# Side-chain replacements in a minibinder against ribosomal protein uL24

The target was large ribosomal subunit protein uL24.

Target sequence: MKTKLKKGDRVVIIAGKDKGKEGNITLIDRKNGRVVVEGCNMITKHQKANAANQGGLIEREAPIHMSNVMYVHSGKAARLGVEIKDGKKVRVAIVNKERFVID

Starting binder sequence: QEFTDYEKSLFEDEAKEFAKEFFKGEDYSIEYEYKIENGEKVAYAYFFFGGEPDKDNYIRMIYREQ

The two are predicted to dock like this:
Amino acid sequence: MKTKLKKGDRVVIIAGKDKGKEGNITLIDRKNGRVVVEGCNMITKHQKANAANQGGLIEREAPIHMSNVMYVHSGKAARLGVEIKDGKKVRVAIVNKERFVID
Amino acid sequence: QEFTDYEKSLFEDEAKEFAKEFFKGEDYSIEYEYKIENGEKVAYAYFFFGGEPDKDNYIRMIYREQ
């Protein structure tokens, strides 16, 4: 699945339990159209105690489908476009019809 | 108060089960880190596509002893 999002981009969750949370993309799964966002979509599993192990909590960020995140430009959700600058494709953030080069 | 080999194996089994489901036959690698933070055992697993670590492109799993 194609996307203009890149690892390190700041995004906001636009649907589900984490709607409104922002975080940086740590991984993009292009094959399945998913991203992992730091601090978002957390899953917790309890590891049981036994005679050899005190037990504890296991946490991880679960992937989020790309359709449920948007790029954040200066604190606002933005769409992404592409422009040519100096013969090179660069990304632009589109906020309320204004365009900002972000690359 | 260090992680025993058994304790490491428990965490690493969880990480491997997650990776099997998440990556579904794609190449990946896992790096583990075991620490004591504030007197408590903490383990990290970092998952990378492509079989080589990339400090800027990973999923993280964290175990914290209760």
């Amino acid at each position: 699945m194609k996307t203009k999002l890149k690892k390190g981009d700041r995004v906001v969750i636009i649907a589900g339990k984490d709607k409104g949370k922002e975080g940086n993309i740590t991984l993009i799964d292009r094959k399945n159209g998913r991203v992992v966002v730091e601090g978002c979509n957390m899953i917790t599993k309890h590891q049981k105690a036994n005679a050899a192990n005190q037990g504890g909590l296991i946490e991880r960020e679960a992937p989020i489908h790309m359709s449920n995140v948007m790029y954040v430009h200066s604190g606002k959700a933005a769409r992404l476009g592409v422009e040519i600058k100096d013969g090179k494709k660069v990304r632009v953030a589109i906020v309320n019809k204004e365009r900002f080069v972000i690359d | 108060q260090e992680f025993t080999d058994y304790e490491k194996s428990l965490f690493e089994d969880e990480a491997k089960e997650f990776a099997k489901e998440f990556f579904k036959g794609e190449d990946y690698s896992i790096e583990y880190e075991y620490k004591i933070e504030n007197g408590e055992k903490v383990a990290y697993a970092y998952f990378f596509f492509g079989g080589e670590p990339d400090k800027d492109n990973y999923i993280r799993m964290i175990y914290r002893e209760q």

All structures and changes in binding described here were computed, not measured.

## p.Glu7Phe + p.Phe18Trp + p.Gln66Phe

This variant scored far below the starting design, which served as the initial baseline. In the binder's helix, Glu7 had only grazed target Ala52 and Asn53, while Phe18 lay against target Arg60. The binder's terminal Gln66 had made backbone hydrogen bonds with target Gln54 and Gly55. All three side chains grew, so crowding was possible, but no reliable complex emerged to single one out.

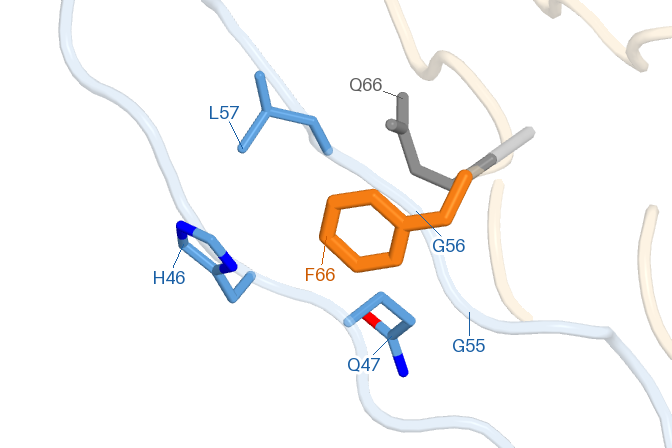
Binder p.Gln66Phe, with the old side chain gray, the new one orange, and target His46, Gln47 and Gly55 to Leu57 blue. Each close-up shows one of several predicted models, with close polar atoms joined by dashes; the discussion ignores those that don't recur across predictions.

## p.Asp13Asn

Predicted affinity hardly moved with p.Asp13Asn, and the baseline stood. Neither side chain at this helical position kept a steady contact with the target, consistent with the charge being dispensable. Elsewhere, binder Phe22 gained contact with target Leu27, and binder Glu26 lost its salt bridge to target Lys31.

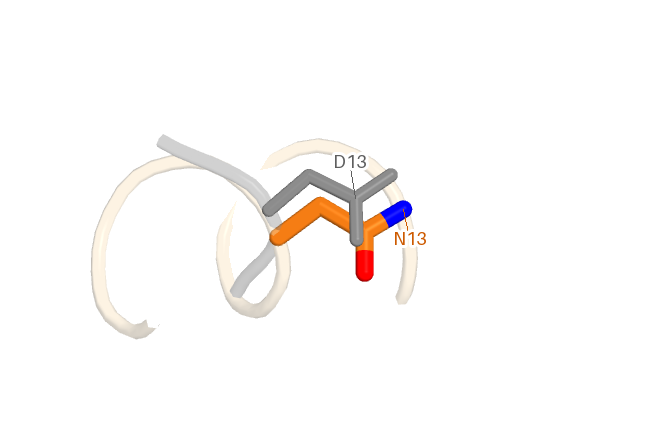
Binder p.Asp13Asn, with no target residue near enough to draw.

## p.Tyr6Ser + p.Met61Gly + p.Glu65Phe

Together these replacements were predicted to weaken binding greatly. Binder Tyr6 had rested on target Ala52, binder Met61 on target Ile58 and Arg60, and binder Glu65 on target Gln54. Glycine may have both removed packing and loosened the binder's third strand, but the variant could not be placed with confidence, and the three effects could not be separated.

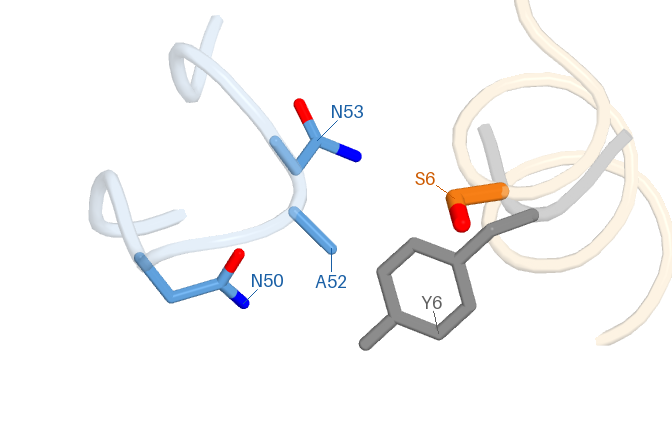
Binder p.Tyr6Ser beside target Asn50, Ala52 and Asn53.

## p.Tyr63Leu

The p.Tyr63Leu variant ranked worse than the baseline. From the third strand, binder Tyr63 had contacted target Gln47, Gly55, Gly56 and Ile58 and hydrogen-bonded to the Gly55 backbone. Leucine lacks both the broad ring and the hydroxyl, which plausibly mattered in this baseline, although the new arrangement remained uncertain.

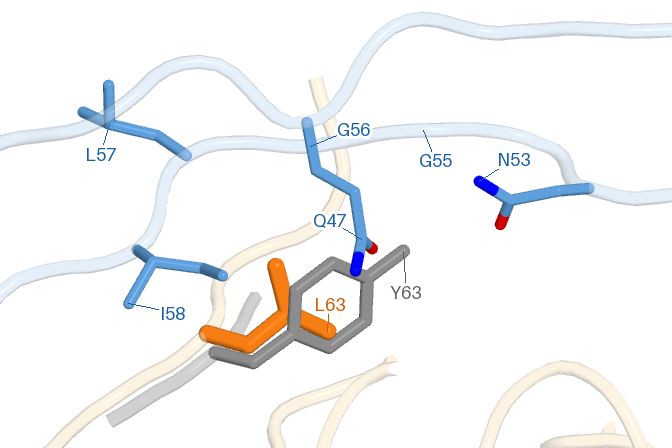
Binder p.Tyr63Leu with target Gln47, Asn53 and Gly55 to Ile58.

## p.Arg64Trp

Predicted affinity fell steeply with p.Arg64Trp. Binder Arg64 had paired its backbone with that of target Leu57, helping to join the third strand to a target strand. Tryptophan can form the same bond, so its bulk or the lost charge was the likelier cause; no dependable model showed which.

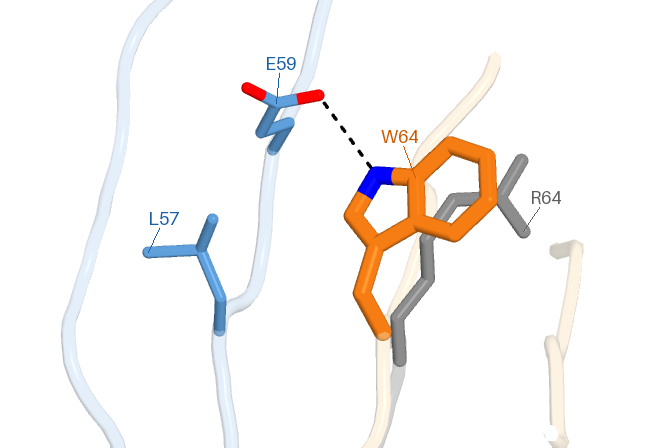
Binder p.Arg64Trp opposite target Leu57 and Glu59.

## p.Met61Leu

The p.Met61Leu variant was predicted to bind more tightly and became the baseline. Methionine in the third strand had touched target Ile58 and Arg60, whereas leucine touched only Ile58. Binder Tyr58 gained packing against target Thr26 and a hydrogen bond to target Glu38, and binder Asp56 reached target Gly8, while binder Glu14 and Phe22 lost packing contacts. The shorter, less flexible hydrophobic side chain may have let the strand settle more favorably.

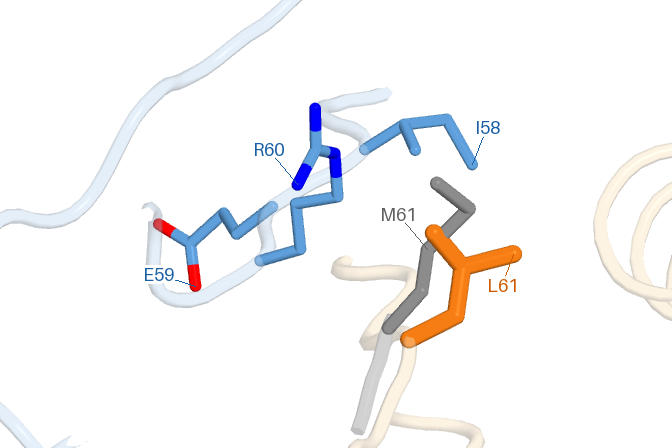
Binder p.Met61Leu with target Ile58, Glu59 and Arg60.

## p.Phe18Val + p.Phe22Val + p.Glu65Asp

This combination ranked far worse than the new baseline. Binder Phe18 had lain against target Arg60 and binder Glu65 against target Gln54, while binder Phe22 had no persistent partner. Valine is smaller than phenylalanine and less suited to helices, and aspartate has less reach than glutamate. Any of these differences could have contributed, as the binder's placement was unresolved.

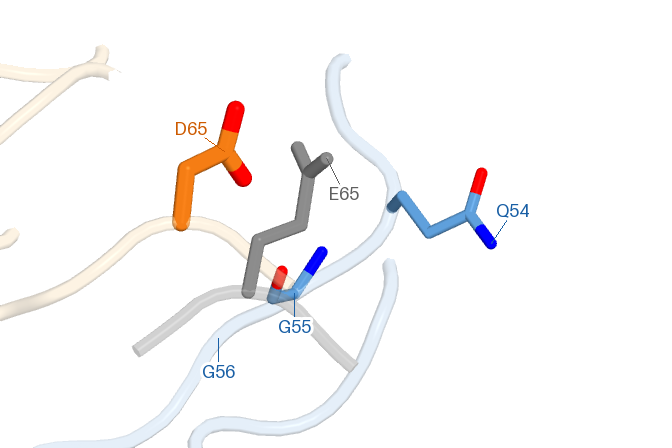
Binder p.Glu65Asp near target Gln54, Gly55 and Gly56.

## p.Tyr6Glu + p.Glu14Arg + p.Arg60Tyr

With these three replacements, predicted affinity fell sharply. Binder Tyr6 had contacted target Ala52, binder Glu14 had hydrogen-bonded to target Gln47, and binder Arg60 had formed salt bridges with target Glu38 and Glu61. Tyrosine could not supply those bridges, and the charge reversal at binder position 14 may have repelled nearby target Lys45. No trustworthy structure was available to check either idea.

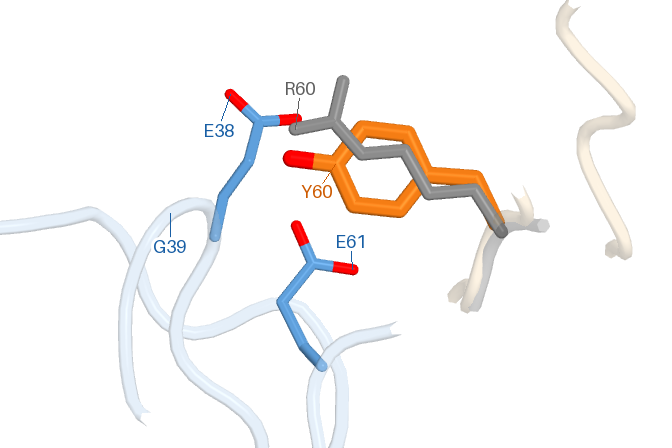
Binder p.Arg60Tyr, laid onto the earlier design's pose, with target Glu38, Gly39 and Glu61.

## p.Leu61Tyr

The p.Leu61Tyr variant scored far below the baseline. Binder Leu61 had nestled against target Ile58, and tyrosine yielded no convincing bound arrangement. Since both methionine and leucine had been accommodated, a rigid ring with a polar tip was probably a poor fit for this space.

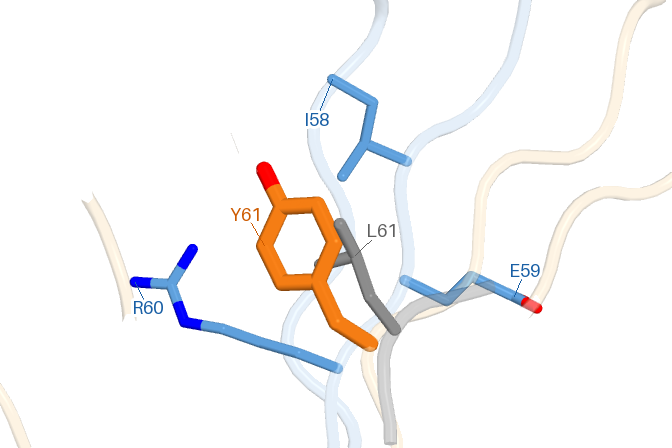
Binder p.Leu61Tyr with target Ile58, Glu59 and Arg60.

## p.Arg64Lys

The p.Arg64Lys variant ranked about level with the baseline and was not carried forward. Like arginine, lysine kept the backbone bond to target Leu57 and the packing and salt bridge with target Glu59. Binder Leu61 also gained contact with target Arg60. Set beside the tryptophan result, this suggested that either flexible, positive side chain suited binder position 64.

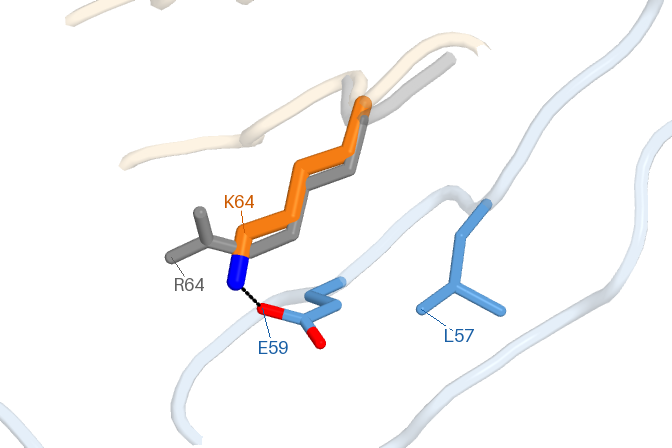
Binder p.Arg64Lys opposite target Leu57 and Glu59.

## p.Arg60Lys

The replacement p.Arg60Lys was predicted to weaken binding severely. From the third strand, binder Arg60 had bridged target Glu38 and Glu61. Lysine kept the charge but lacked arginine's longer reach and forked hydrogen-bonding group, which may have been needed to engage both acids. Its own contacts could not be reliably assigned.

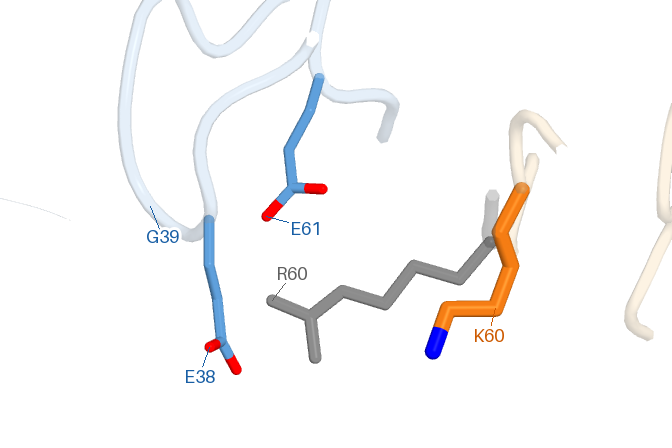
Binder p.Arg60Lys with target Glu38, Gly39 and Glu61.

## p.Tyr58Arg

Predicted affinity rose greatly with p.Tyr58Arg, which entered the baseline. At the start of the third strand, tyrosine had made backbone bonds and packing contacts with target Thr26, plus a hydrogen bond to target Glu38. Arginine retained a backbone hydrogen bond to Thr26 and formed a salt bridge with Glu38, a charge pairing that plausibly drove the gain.

Shifts elsewhere may also have contributed. Binder Glu14 gained packing against target Lys45 and a salt bridge with target Arg60, and binder Phe18 reached target Leu27, while binder Tyr6, Phe49 and Asp56 lost contacts.

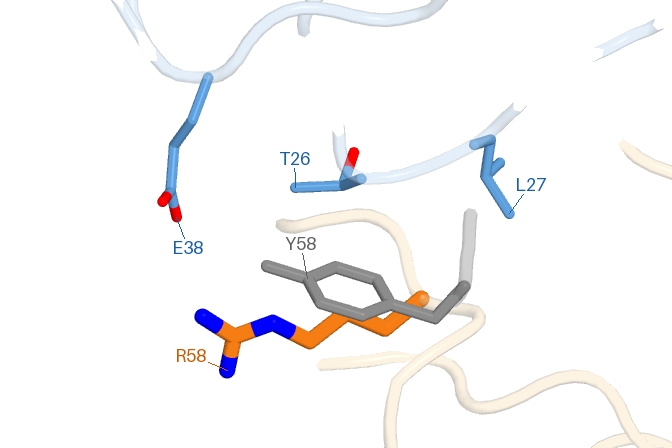
Binder p.Tyr58Arg with target Thr26, Leu27 and Glu38.

## p.Glu21Asp

With p.Glu21Asp the design scored much as before, so the baseline was kept. Both acids formed a salt bridge from the helix to target Arg34, suggesting that side-chain length mattered little here.

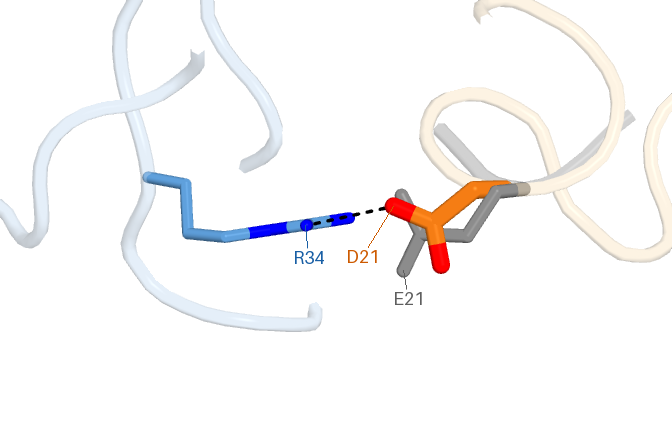
Binder p.Glu21Asp beside target Arg34.

## p.Phe11Leu + p.Asp13Asn + p.Tyr63Leu

This combination was predicted to strengthen binding and became the baseline. Binder Leu11 lay against target Ile58, as phenylalanine had. Binder Asp13 had by now acquired hydrogen bonds to target Asn50 and Asn53, whereas asparagine merely brushed target Gln47. At binder position 63, both tyrosine and leucine only skimmed target Leu57 and Ile58.

Tyrosine had thus already lost its original contacts, which may explain why a previously unfavorable replacement was tolerated. The contacts did not explain the gain itself, and no single replacement could be credited.

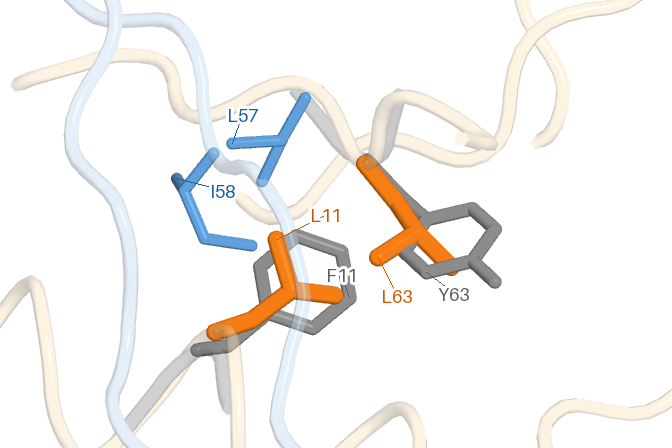
Binder p.Tyr63Leu + p.Phe11Leu near target Leu57 and Ile58.

## p.Gln1Glu + p.Asn57Asp + p.Ile59Glu

This variant ranked far worse than the baseline. Binder position 1 had no lasting contact in either form, and loop position 57 exchanged a hydrogen bond to target Lys7 for a salt bridge. Binder Ile59 had lightly touched target Leu27, Val36, Arg60 and Glu61; glutamate lay against that arginine but brought its negative charge close to Glu61. Binder Arg60 also traded its backbone hydrogen bond to target Glu61 for a salt bridge. Repulsion at a partly hydrophobic site was a plausible cause, though it was not isolated.

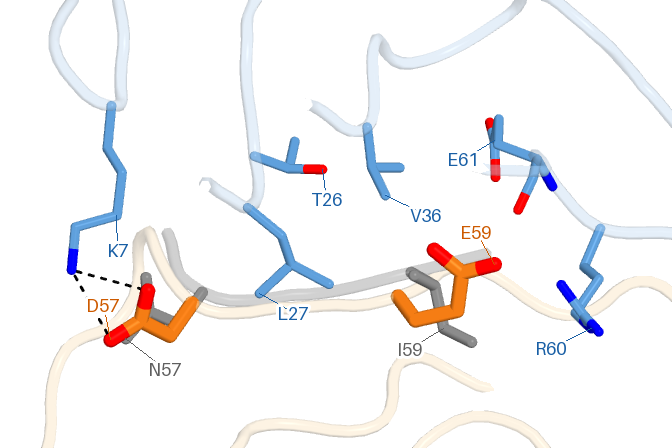
Binder p.Asn57Asp + p.Ile59Glu with target Lys7, Thr26, Leu27, Val36, Arg60 and Glu61.

## p.Leu10Phe

The p.Leu10Phe variant was predicted to bind more weakly. From the helix, leucine had contacted target Gln47 and Gly55, and phenylalanine additionally reached target Asn53 and Gly56 to Ile58. However, binder Arg58 and Leu61 lost packing against target Thr26 and Arg60, respectively, and binder Arg60 again exchanged its backbone bond to target Glu61 for a salt bridge. The larger ring may have gained local contact at the expense of the third strand's fit.

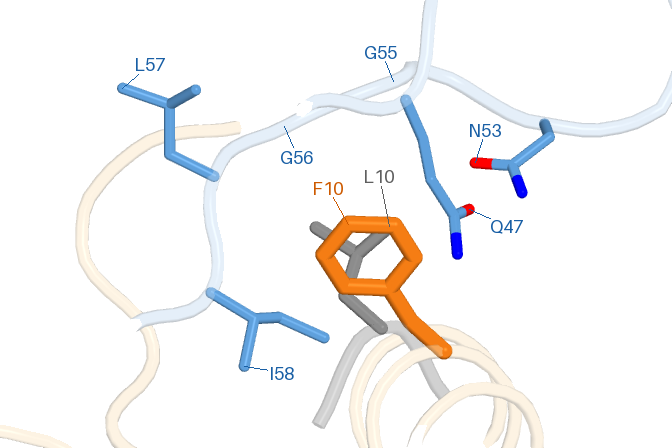
Binder p.Leu10Phe with target Gln47, Asn53 and Gly55 to Ile58.

## p.Lys16Gln

Predicted affinity was essentially unchanged by p.Lys16Gln, which was not retained. Neither residue at this helical position consistently met the target, so the lost charge probably mattered little to the interface.

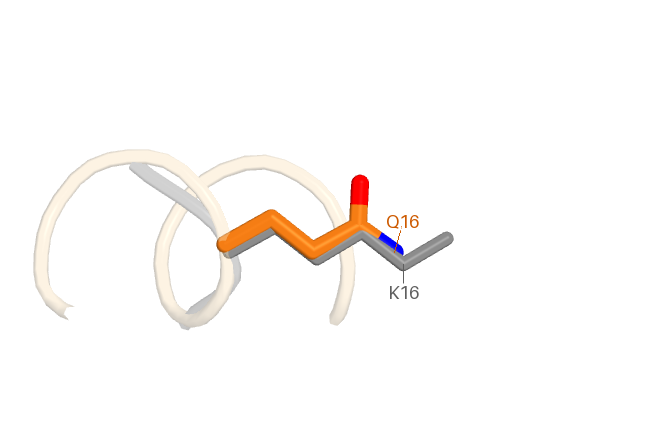
Binder p.Lys16Gln, with no target residue close enough to show.

## The final design: p.Phe11Leu + p.Asp13Asn + p.Tyr58Arg + p.Met61Leu + p.Tyr63Leu

The best design scored far above the starting one, and its interface was modelled with confidence.

Final binder sequence: QEFTDYEKSLLENEAKEFAKEFFKGEDYSIEYEYKIENGEKVAYAYFFFGGEPDKDNRIRLILREQ

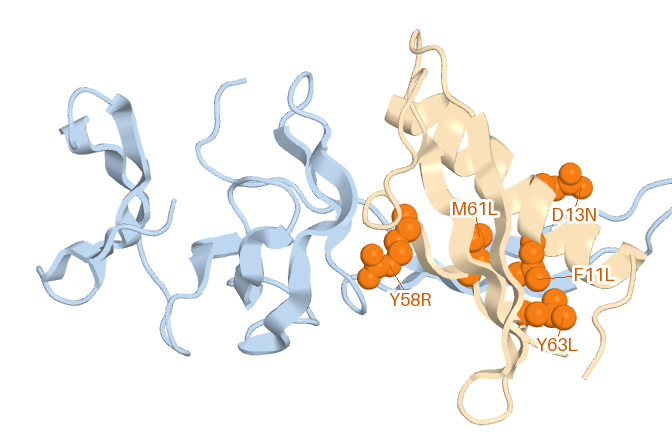
The whole final complex, with the target pale blue, the binder pale orange and the replaced side chains as orange spheres.

The predictions favored a binder strand running along target Leu57 to Glu61, held by backbone hydrogen bonds from binder positions 60, 62 and 64. On that strand they favored arginine at 58 to meet target Glu38, arginine rather than lysine at 60, and either at 64 to meet target Glu59. Leucine was the best residue tried at binder position 61, against target Ile58.

In the favored model, the binder's helix added hydrophobic cover, with Leu10 against target Gln47 and Gly55, Leu11 against target Ile58, and Phe18 and Phe22 over target Leu27, Val36 and Pro63. Binder Glu14, Glu21 and Asp54 paired with target Arg60, Arg34 and Lys7, respectively. Most of these residues were not varied alone, so their individual weight remained uncertain.

The predictions disfavored the aromatic residues tried at binder positions 10, 61 and 64. On the weaker evidence of combined replacements, they also disfavored an acid at 59, glycine at 61 and valine at 18 and 22. Extra contact appeared to be a poor trade when it disturbed the paired strands.